# Shaping a minibinder for MraZ

A phenylalanine, set beside a methionine on a helix, marks an oily patch in an otherwise highly charged site on MraZ, a transcriptional regulator from an unclassified Bacteroidota bacterium. An 81-residue minibinder meets this site with its first and third helices.

The target sequence: MHFIGEYEVKVDDKGRVMVPVALRKQLPPDMQDRFVLHRGFENCVAMSPYAVFMKEAERIAKMNDKKKSVREYQRFFVDGAVEITLDSNGRMLIPKHLKEWAGLGREIVIATRLKKIEIWSKEKKQTPTAEDGDKFSDMAEDLFGDEDEDGDN

The starting binder: SEEEEEKLKQGQALFNKGFELQDIFEEVIEKNGEDKELVYEKGQEVVESYEKAIKKFEGFPIMKFMAEIKLEKQKERIKEQ

The predicted pose of the binder on its target:
Amino acid sequence: MHFIGEYEVKVDDKGRVMVPVALRKQLPPDMQDRFVLHRGFENCVAMSPYAVFMKEAERIAKMNDKKKSVREYQRFFVDGAVEITLDSNGRMLIPKHLKEWAGLGREIVIATRLKKIEIWSKEKKQTPTAEDGDKFSDMAEDLFGDEDEDGDN
Amino acid sequence: SEEEEEKLKQGQALFNKGFELQDIFEEVIEKNGEDKELVYEKGQEVVESYEKAIKKFEGFPIMKFMAEIKLEKQKERIKEQ
Repeated sequence: MHFIGEYEVKVDDKGRVMVPVALRKQLPPDMQDRFVLHRGFENCVAMSPYAVFMKEAERIAKMNDKKKSVREYQRFFVDGAVEITLDSNGRMLIPKHLKEWAGLGREIVIATRLKKIEIWSKEKKQTPTAEDGDKFSDMAEDLFGDEDEDGDN
Repeated sequence: SEEEEEKLKQGQALFNKGFELQDIFEEVIEKNGEDKELVYEKGQEVVESYEKAIKKFEGFPIMKFMAEIKLEKQKERIKEQ
């Protein structure tokens, strides 16, 4: 599944967010209403179709968990994950703990990155600085600096 | 509801305890693996914590699903010892 688009969306007075129709139509019909919201690595909210999330959850849960790092990843992956179903108007309520994780305000961006849907604070998405660039460069070096191509640079 | 929220918190605590007990279990295998009675005892502590978490996760299908898989893998891991 390969998503295209960025969508600026406002949070309504009840804390709900409209999922853009153009984004939903990129999914198979049986995946358009039911999602899982969970933590993204870069302090965003990840949004996965329910069936896609459950397949990934099964894969991760079945990983060789003799290694502590695998057990830590399993905990991170599922911790705070919440199933949502869009209402009749295509809206969802983002749980408080995920709003706090991502620092979401009244304006958000629903962004696509290849096979992923991510929800960002509009302010964070639009205010990269030299300091921000250094931070992401440091994170990449920490994660992939040992020249292991299994991790991205 | 407040009742559901408390149940989820209790389940999450038991699930996290399961991970902590699993850390101990794997360390016991590495350092004292010849002591099969100790290995089994520590393995059963992990199983019990995940079983309790699963009961608390009724109504929380993602957490219940994850805990059930962890439980089954832990049971298999114990049998392998």

All structures and changes in binding described here are predicted, not measured. Each candidate makes substitutions in the working design, the best binder so far, and is compared with it.

## Along the target's arginine-bearing helix

What happens with leucine in place of Phe19, phenylalanine in place of Asp23 and lysine in place of Pro61? Predicted affinity is far lower, and no reliable complex emerges. On helix 1, Phe19 had rested against target Arg71, Gln74 and Arg75, while Asp23 paired with Arg71. Losing both may explain the drop.

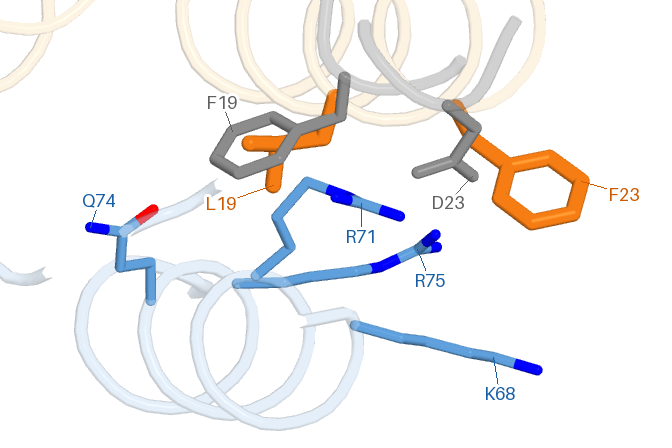
Leucine and phenylalanine in place of Phe19 and Asp23 (old side chains gray, new orange), with target Lys68, Arg71, Gln74 and Arg75 in blue. These views use one predicted model apiece and draw its polar contacts as dashes; the discussion ignores those that don't recur across predictions.

What about glutamine in place of Lys73, on helix 3? This is predicted to be neutral. Packing against target Lys62 gives way to hydrogen bonds with the backbone of target Ala61 and Met63, apparently an even trade.

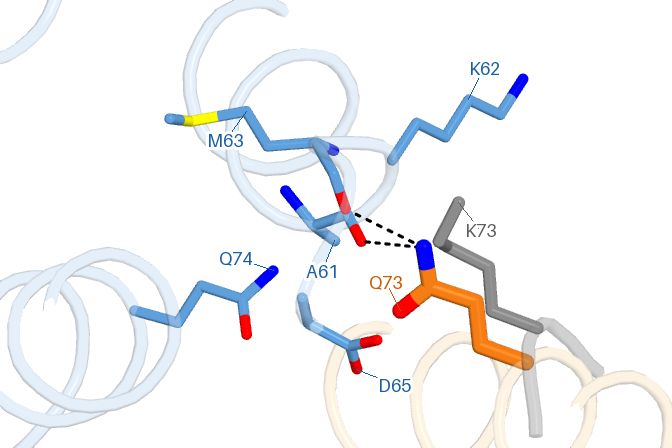
Glutamine in place of Lys73, near target Ala61, Lys62 and Met63.

How does methionine in place of Phe19 fare? It is expected to reduce affinity. Of the ring's three target partners, methionine keeps only Arg75, suggesting that a broad, flat side chain covers this surface better.

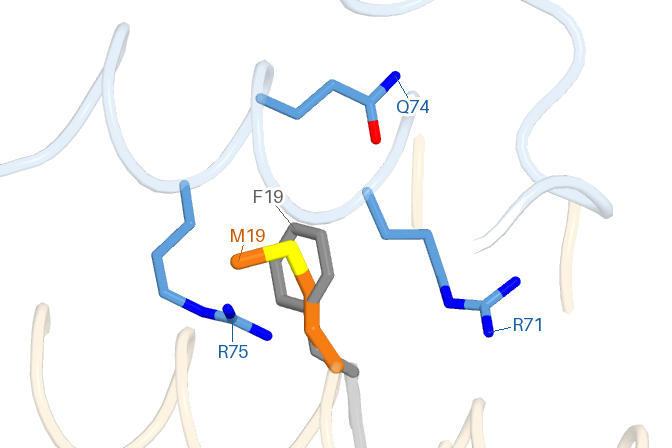
Methionine in place of Phe19, facing target Arg71, Gln74 and Arg75.

And alanine in place of Phe15, phenylalanine in place of Asp23 and serine in place of Met66? The candidate ranks far lower, with no dependable binding mode. Phe15 and Met66 had both covered target Val78, so the smaller replacements probably strip away hydrophobic contact, on top of the lost salt bridge.

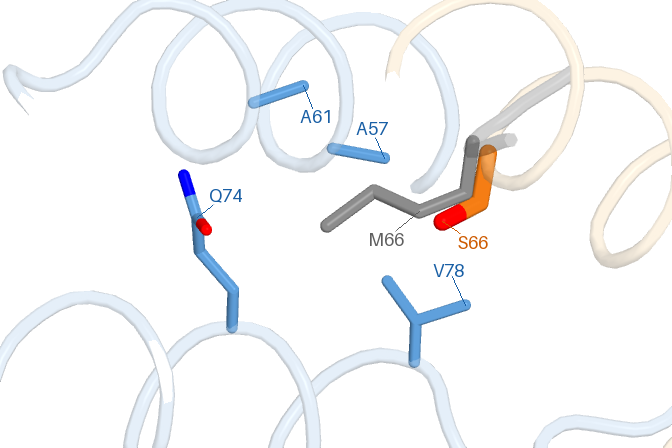
Serine in place of Met66, near target Ala61 and Val78.

## Around the target's Gly80 loop and Asp65

What comes of lysine in place of Glu6, histidine in place of Gln12 and glutamine in place of Asn16? Predicted affinity is higher, and all three enter the working design. Positions 12 and 16 previously only grazed the target. Now His12 hydrogen-bonds to the backbone of target Gly80 and Ala81, while the longer Gln16 bonds to target Arg75 and lies against Asp79. Position 6 has no lasting contact, so the other two are likelier contributors.

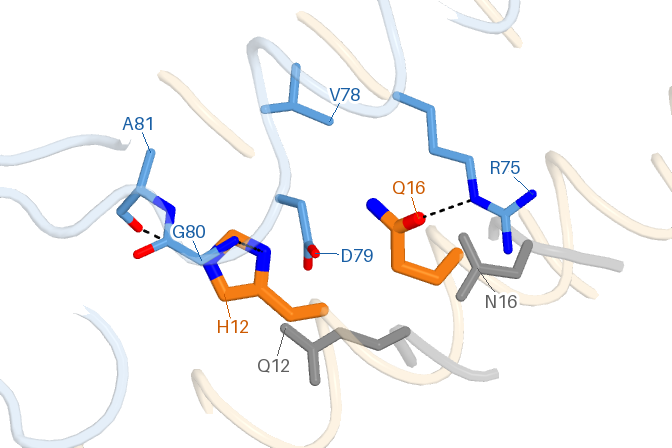
Histidine and glutamine in place of Gln12 and Asn16, beside target Arg75, Asp79, Gly80 and Ala81.

What of arginine in place of Asp23, lysine in place of Phe60 and serine in place of Lys70? The set is predicted to be strongly deleterious, leaving the binder's placement uncertain. Asp23 and Lys70 had formed salt bridges with target Arg71 and Asp65, respectively. Neither replacement can do so, and the new arginine may repel target Arg71.

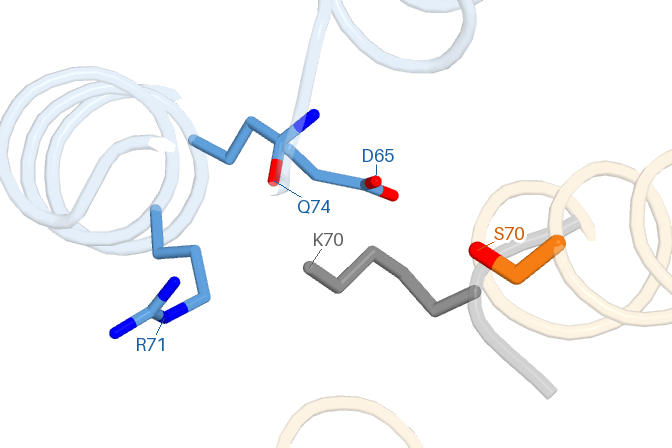
Serine in place of Lys70, near target Asp65 and Gln74.

How about glycine in place of His12, tyrosine in place of Phe19 and histidine in place of Phe60? This ranks lower. Tyrosine adds a hydrogen bond to target Gln74, but glycine gives up the loop contacts and binder Phe15 leaves target Val78. The losses seem to outweigh the gain.

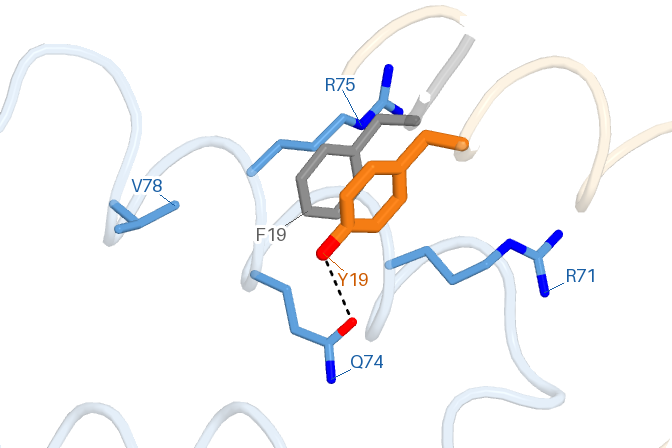
Tyrosine in place of Phe19, with target Arg71, Gln74, Arg75 and Val78.

What follows from lysine in place of Leu8, methionine in place of Lys70 and glutamine in place of Glu80? Predicted affinity falls sharply. Methionine still touches target Gln74 but has no charge to offer Asp65. Also gone are Leu8's packing against target Val82, Glu80's salt bridge to target Lys66 and His12's hydrogen bonds, so the cost may be shared.

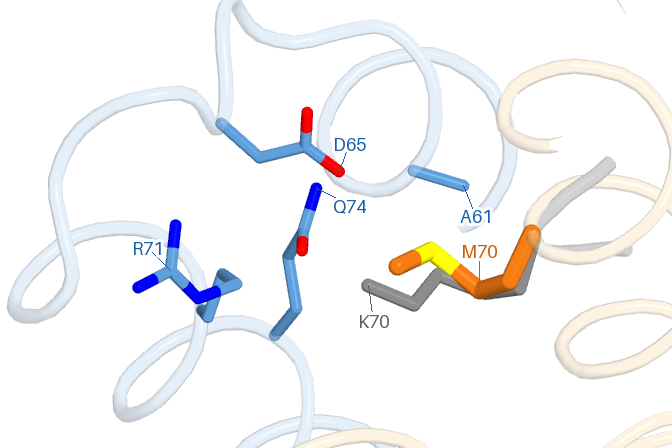
Methionine in place of Lys70, near target Asp65 and Gln74.

Where do glutamine in place of His12, serine in place of Gln16 and lysine in place of Leu38 lead? They are expected to reduce affinity. Gln12 merely brushes the target loop, and the short serine keeps the hydrogen bond to target Arg75 without the surrounding packing. Position 38, on helix 2, makes no steady contact.

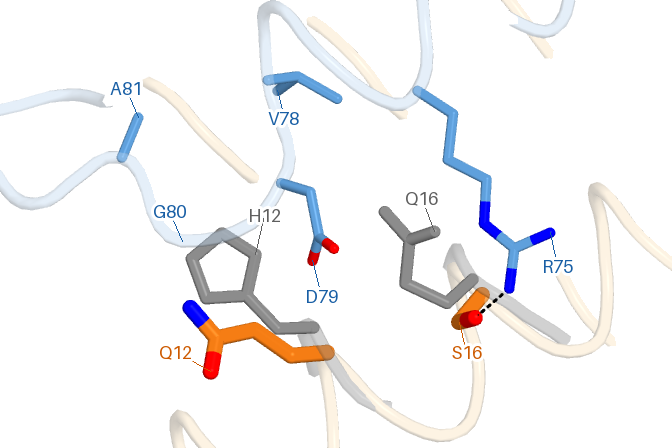
Glutamine and serine in place of His12 and Gln16, beside target Arg75, Asp79 and Gly80.

What about isoleucine in place of Gln16, glycine in place of Gln22 and leucine in place of Pro61? The candidate ranks lower. Isoleucine preserves packing but cannot hydrogen-bond to target Arg75, and glycine drops the contacts with target Asp65 and Arg71. A new backbone bond from Leu61 to target Glu83 apparently does not compensate.

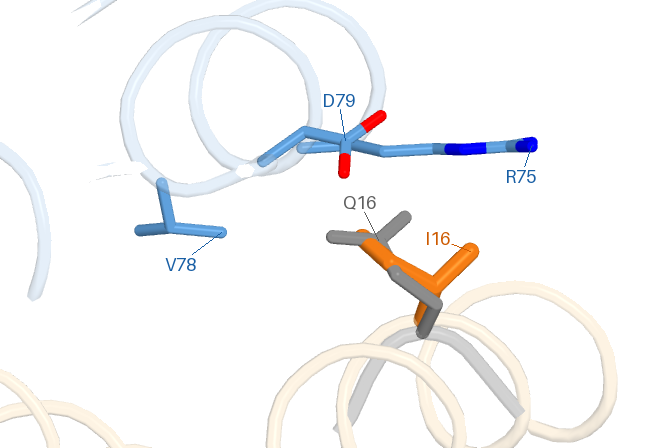
Isoleucine in place of Gln16, by target Arg75, Val78 and Asp79.

And serine in place of Phe15, glutamine in place of Phe19 and proline in place of Glu26? Predicted affinity is much lower, with no convincing bound arrangement. Both rings that lay against target Val78 become polar, and proline may distort helix 1 where glutamate had touched target Arg71.

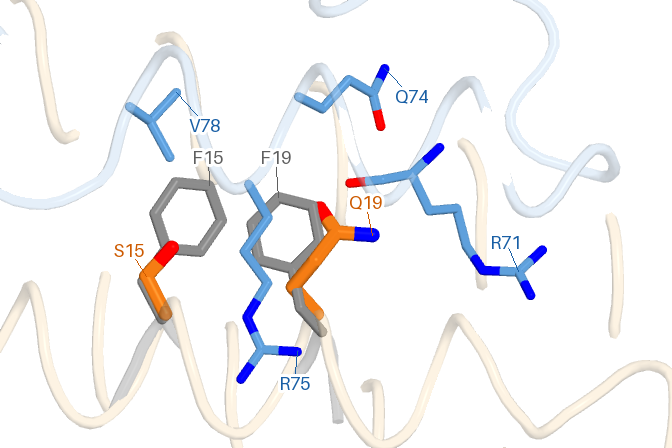
Serine and glutamine in place of Phe15 and Phe19, overlaid on the earlier pose with target Gln74, Arg75 and Val78.

## The patch around target Phe53 and Met54

What happens with glutamate in place of Phe19, glutamine in place of Asp23 and serine in place of Ile62? This ranks far lower and cannot be placed reliably. It removes an aromatic contact, the salt bridge to target Arg71 and an isoleucine nestled against target Tyr50, Phe53 and Met54. Their separate effects cannot be told apart here.

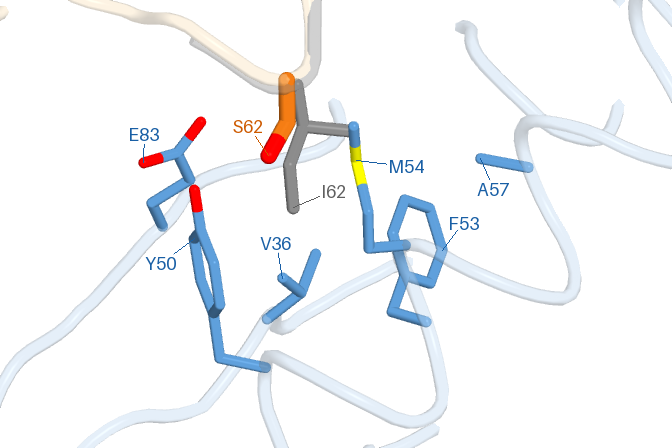
Serine in place of Ile62, overlaid on the earlier pose with target Tyr50, Phe53, Met54 and Glu83.

How do valine in place of Leu8, asparagine in place of His12 and glycine in place of Ile62 fare? Together they are predicted to be neutral, and the working design stands. Packing thins at positions 8 and 62, but Asn12 hydrogen-bonds to target Asp79 and Gly80, and binder Met63 reaches target Val78, perhaps making up the difference.

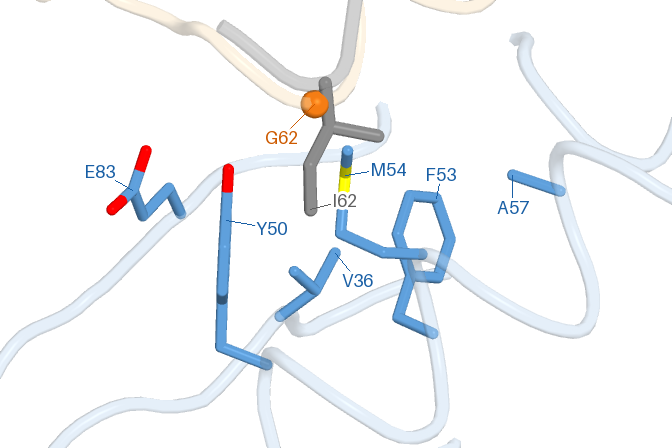
Glycine in place of Ile62, near target Tyr50, Phe53 and Met54.

What does methionine in place of Phe65 do? It is expected to enhance affinity and is carried forward. Methionine keeps the ring's contacts with target Met54 and Glu58 and adds Ala57. Its flexible chain plausibly follows this helix more closely than a rigid ring.

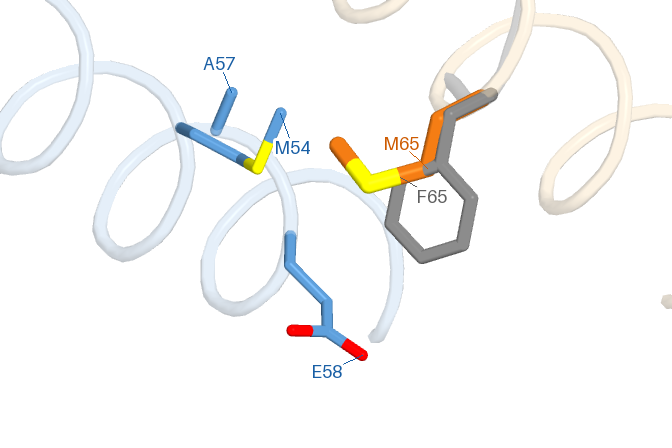
Methionine in place of Phe65, with target Met54, Ala57 and Glu58.

What of phenylalanine in place of Glu26, asparagine in place of Glu34 and serine in place of Ile62? The set is predicted to be beneficial and joins the working design. Phe26 spreads across target Asp65, Lys66 and Arg71, where glutamate met only Arg71. Ser62 gives up some packing but adds a hydrogen bond to target Glu83. Either could contribute, while position 34 sits in a loop without steady target contact.

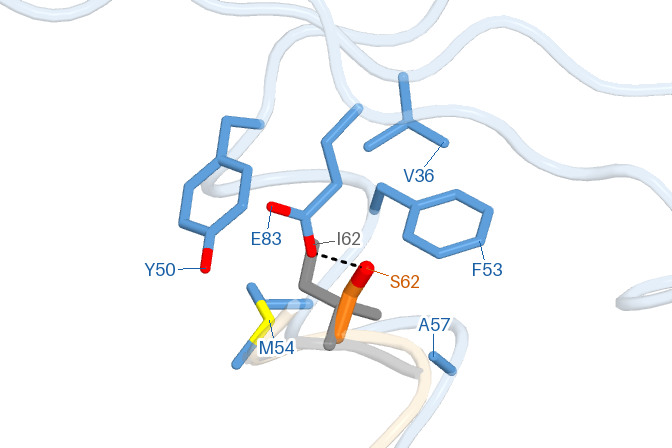
Serine in place of Ile62, near target Phe53 and Glu83.

## From target Asp65 to the Glu83 strand

What about glutamine in place of Phe15, tryptophan in place of Phe26 and histidine in place of Lys70? Predicted affinity is lower. Gln15 still meets target Val78, but tryptophan loses contact with target Asp65, and histidine exchanges lysine's salt bridge and hydrogen bond for packing against target Ala61. Weaker engagement of that aspartate is one plausible cause.

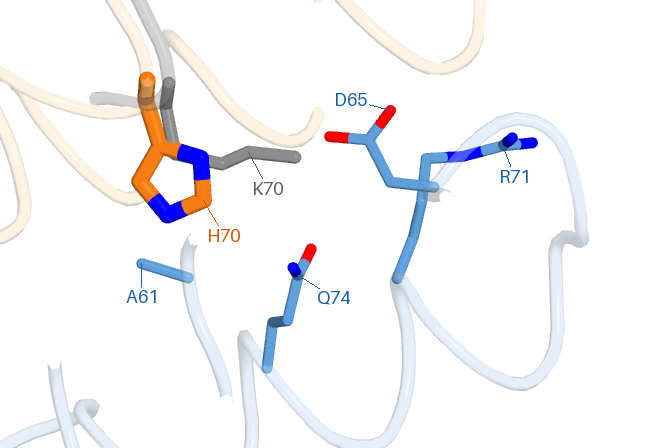
Histidine in place of Lys70, among target Ala61, Asp65 and Gln74.

And tyrosine in place of Phe60, glutamine in place of Ser62 and glutamate in place of Lys70? These are predicted to be strongly deleterious. Glutamate puts a negative charge beside target Asp65, probably turning attraction into repulsion. Gln62 packs more widely but forfeits the bonds to target Glu83, and Tyr60 makes no lasting contact.

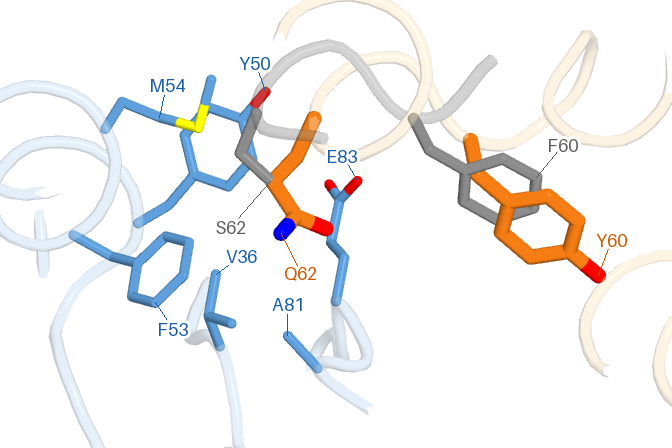
Tyrosine and glutamine in place of Phe60 and Ser62, near target Tyr50, Phe53, Met54 and Glu83.

What comes of glutamine in place of the binder's Met63, leucine in place of Ile69 and glycine in place of Lys70? The candidate ranks far lower. Glycine abandons target Asp65 and Gln74, leucine misses target Lys62, and glutamine trades packing against target Phe53 and Ala81 for a bond to the latter's backbone. All three may contribute.

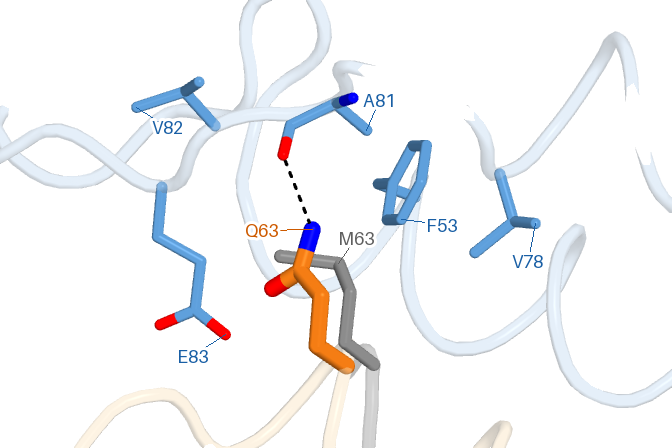
Glutamine in place of binder Met63, near target Phe53 and Ala81.

## The whole interface

The best design carries Lys6, His12, Gln16, Phe26, Asn34, Ser62 and Met65. It ranks far higher than the start, and its interface is modelled with confidence.

Its sequence: SEEEEKKLKQGHALFQKGFELQDIFFEVIEKNGNDKELVYEKGQEVVESYEKAIKKFEGFPSMKMMAEIKLEKQKERIKEQ

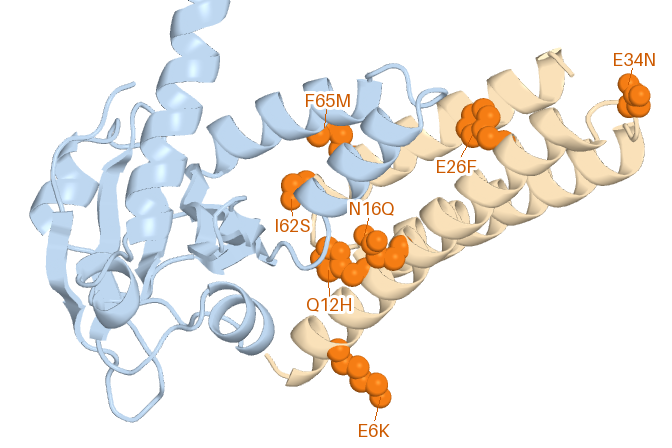
The final complex, with the target pale blue, the binder pale orange and side chains that differ from the start as orange spheres.

On binder helix 1, the predictions favor phenylalanines at 15, 19 and 26, covering the target from Val78 past Arg75 to Asp65, though only Phe19 is tested alone. They also favor hydrogen-bonding side chains at 12 and 16 that reach the target's Gly80 loop and Arg75, and an acid at 23 opposite target Arg71.

On helix 3, they favor flexible, hydrophobic methionines at 63, 65 and 66, with the clearest evidence at 65. Position 62 can be small, with serine bonding to target Glu83. Lysine at 70 complements target Asp65 and Gln74, and every candidate replacing it ranks lower, although always alongside other substitutions. The changes to avoid, by these predictions, are shrinking the hydrophobic side chains around target Val78 and neutralizing or reversing the charges that face target Arg71 and Asp65.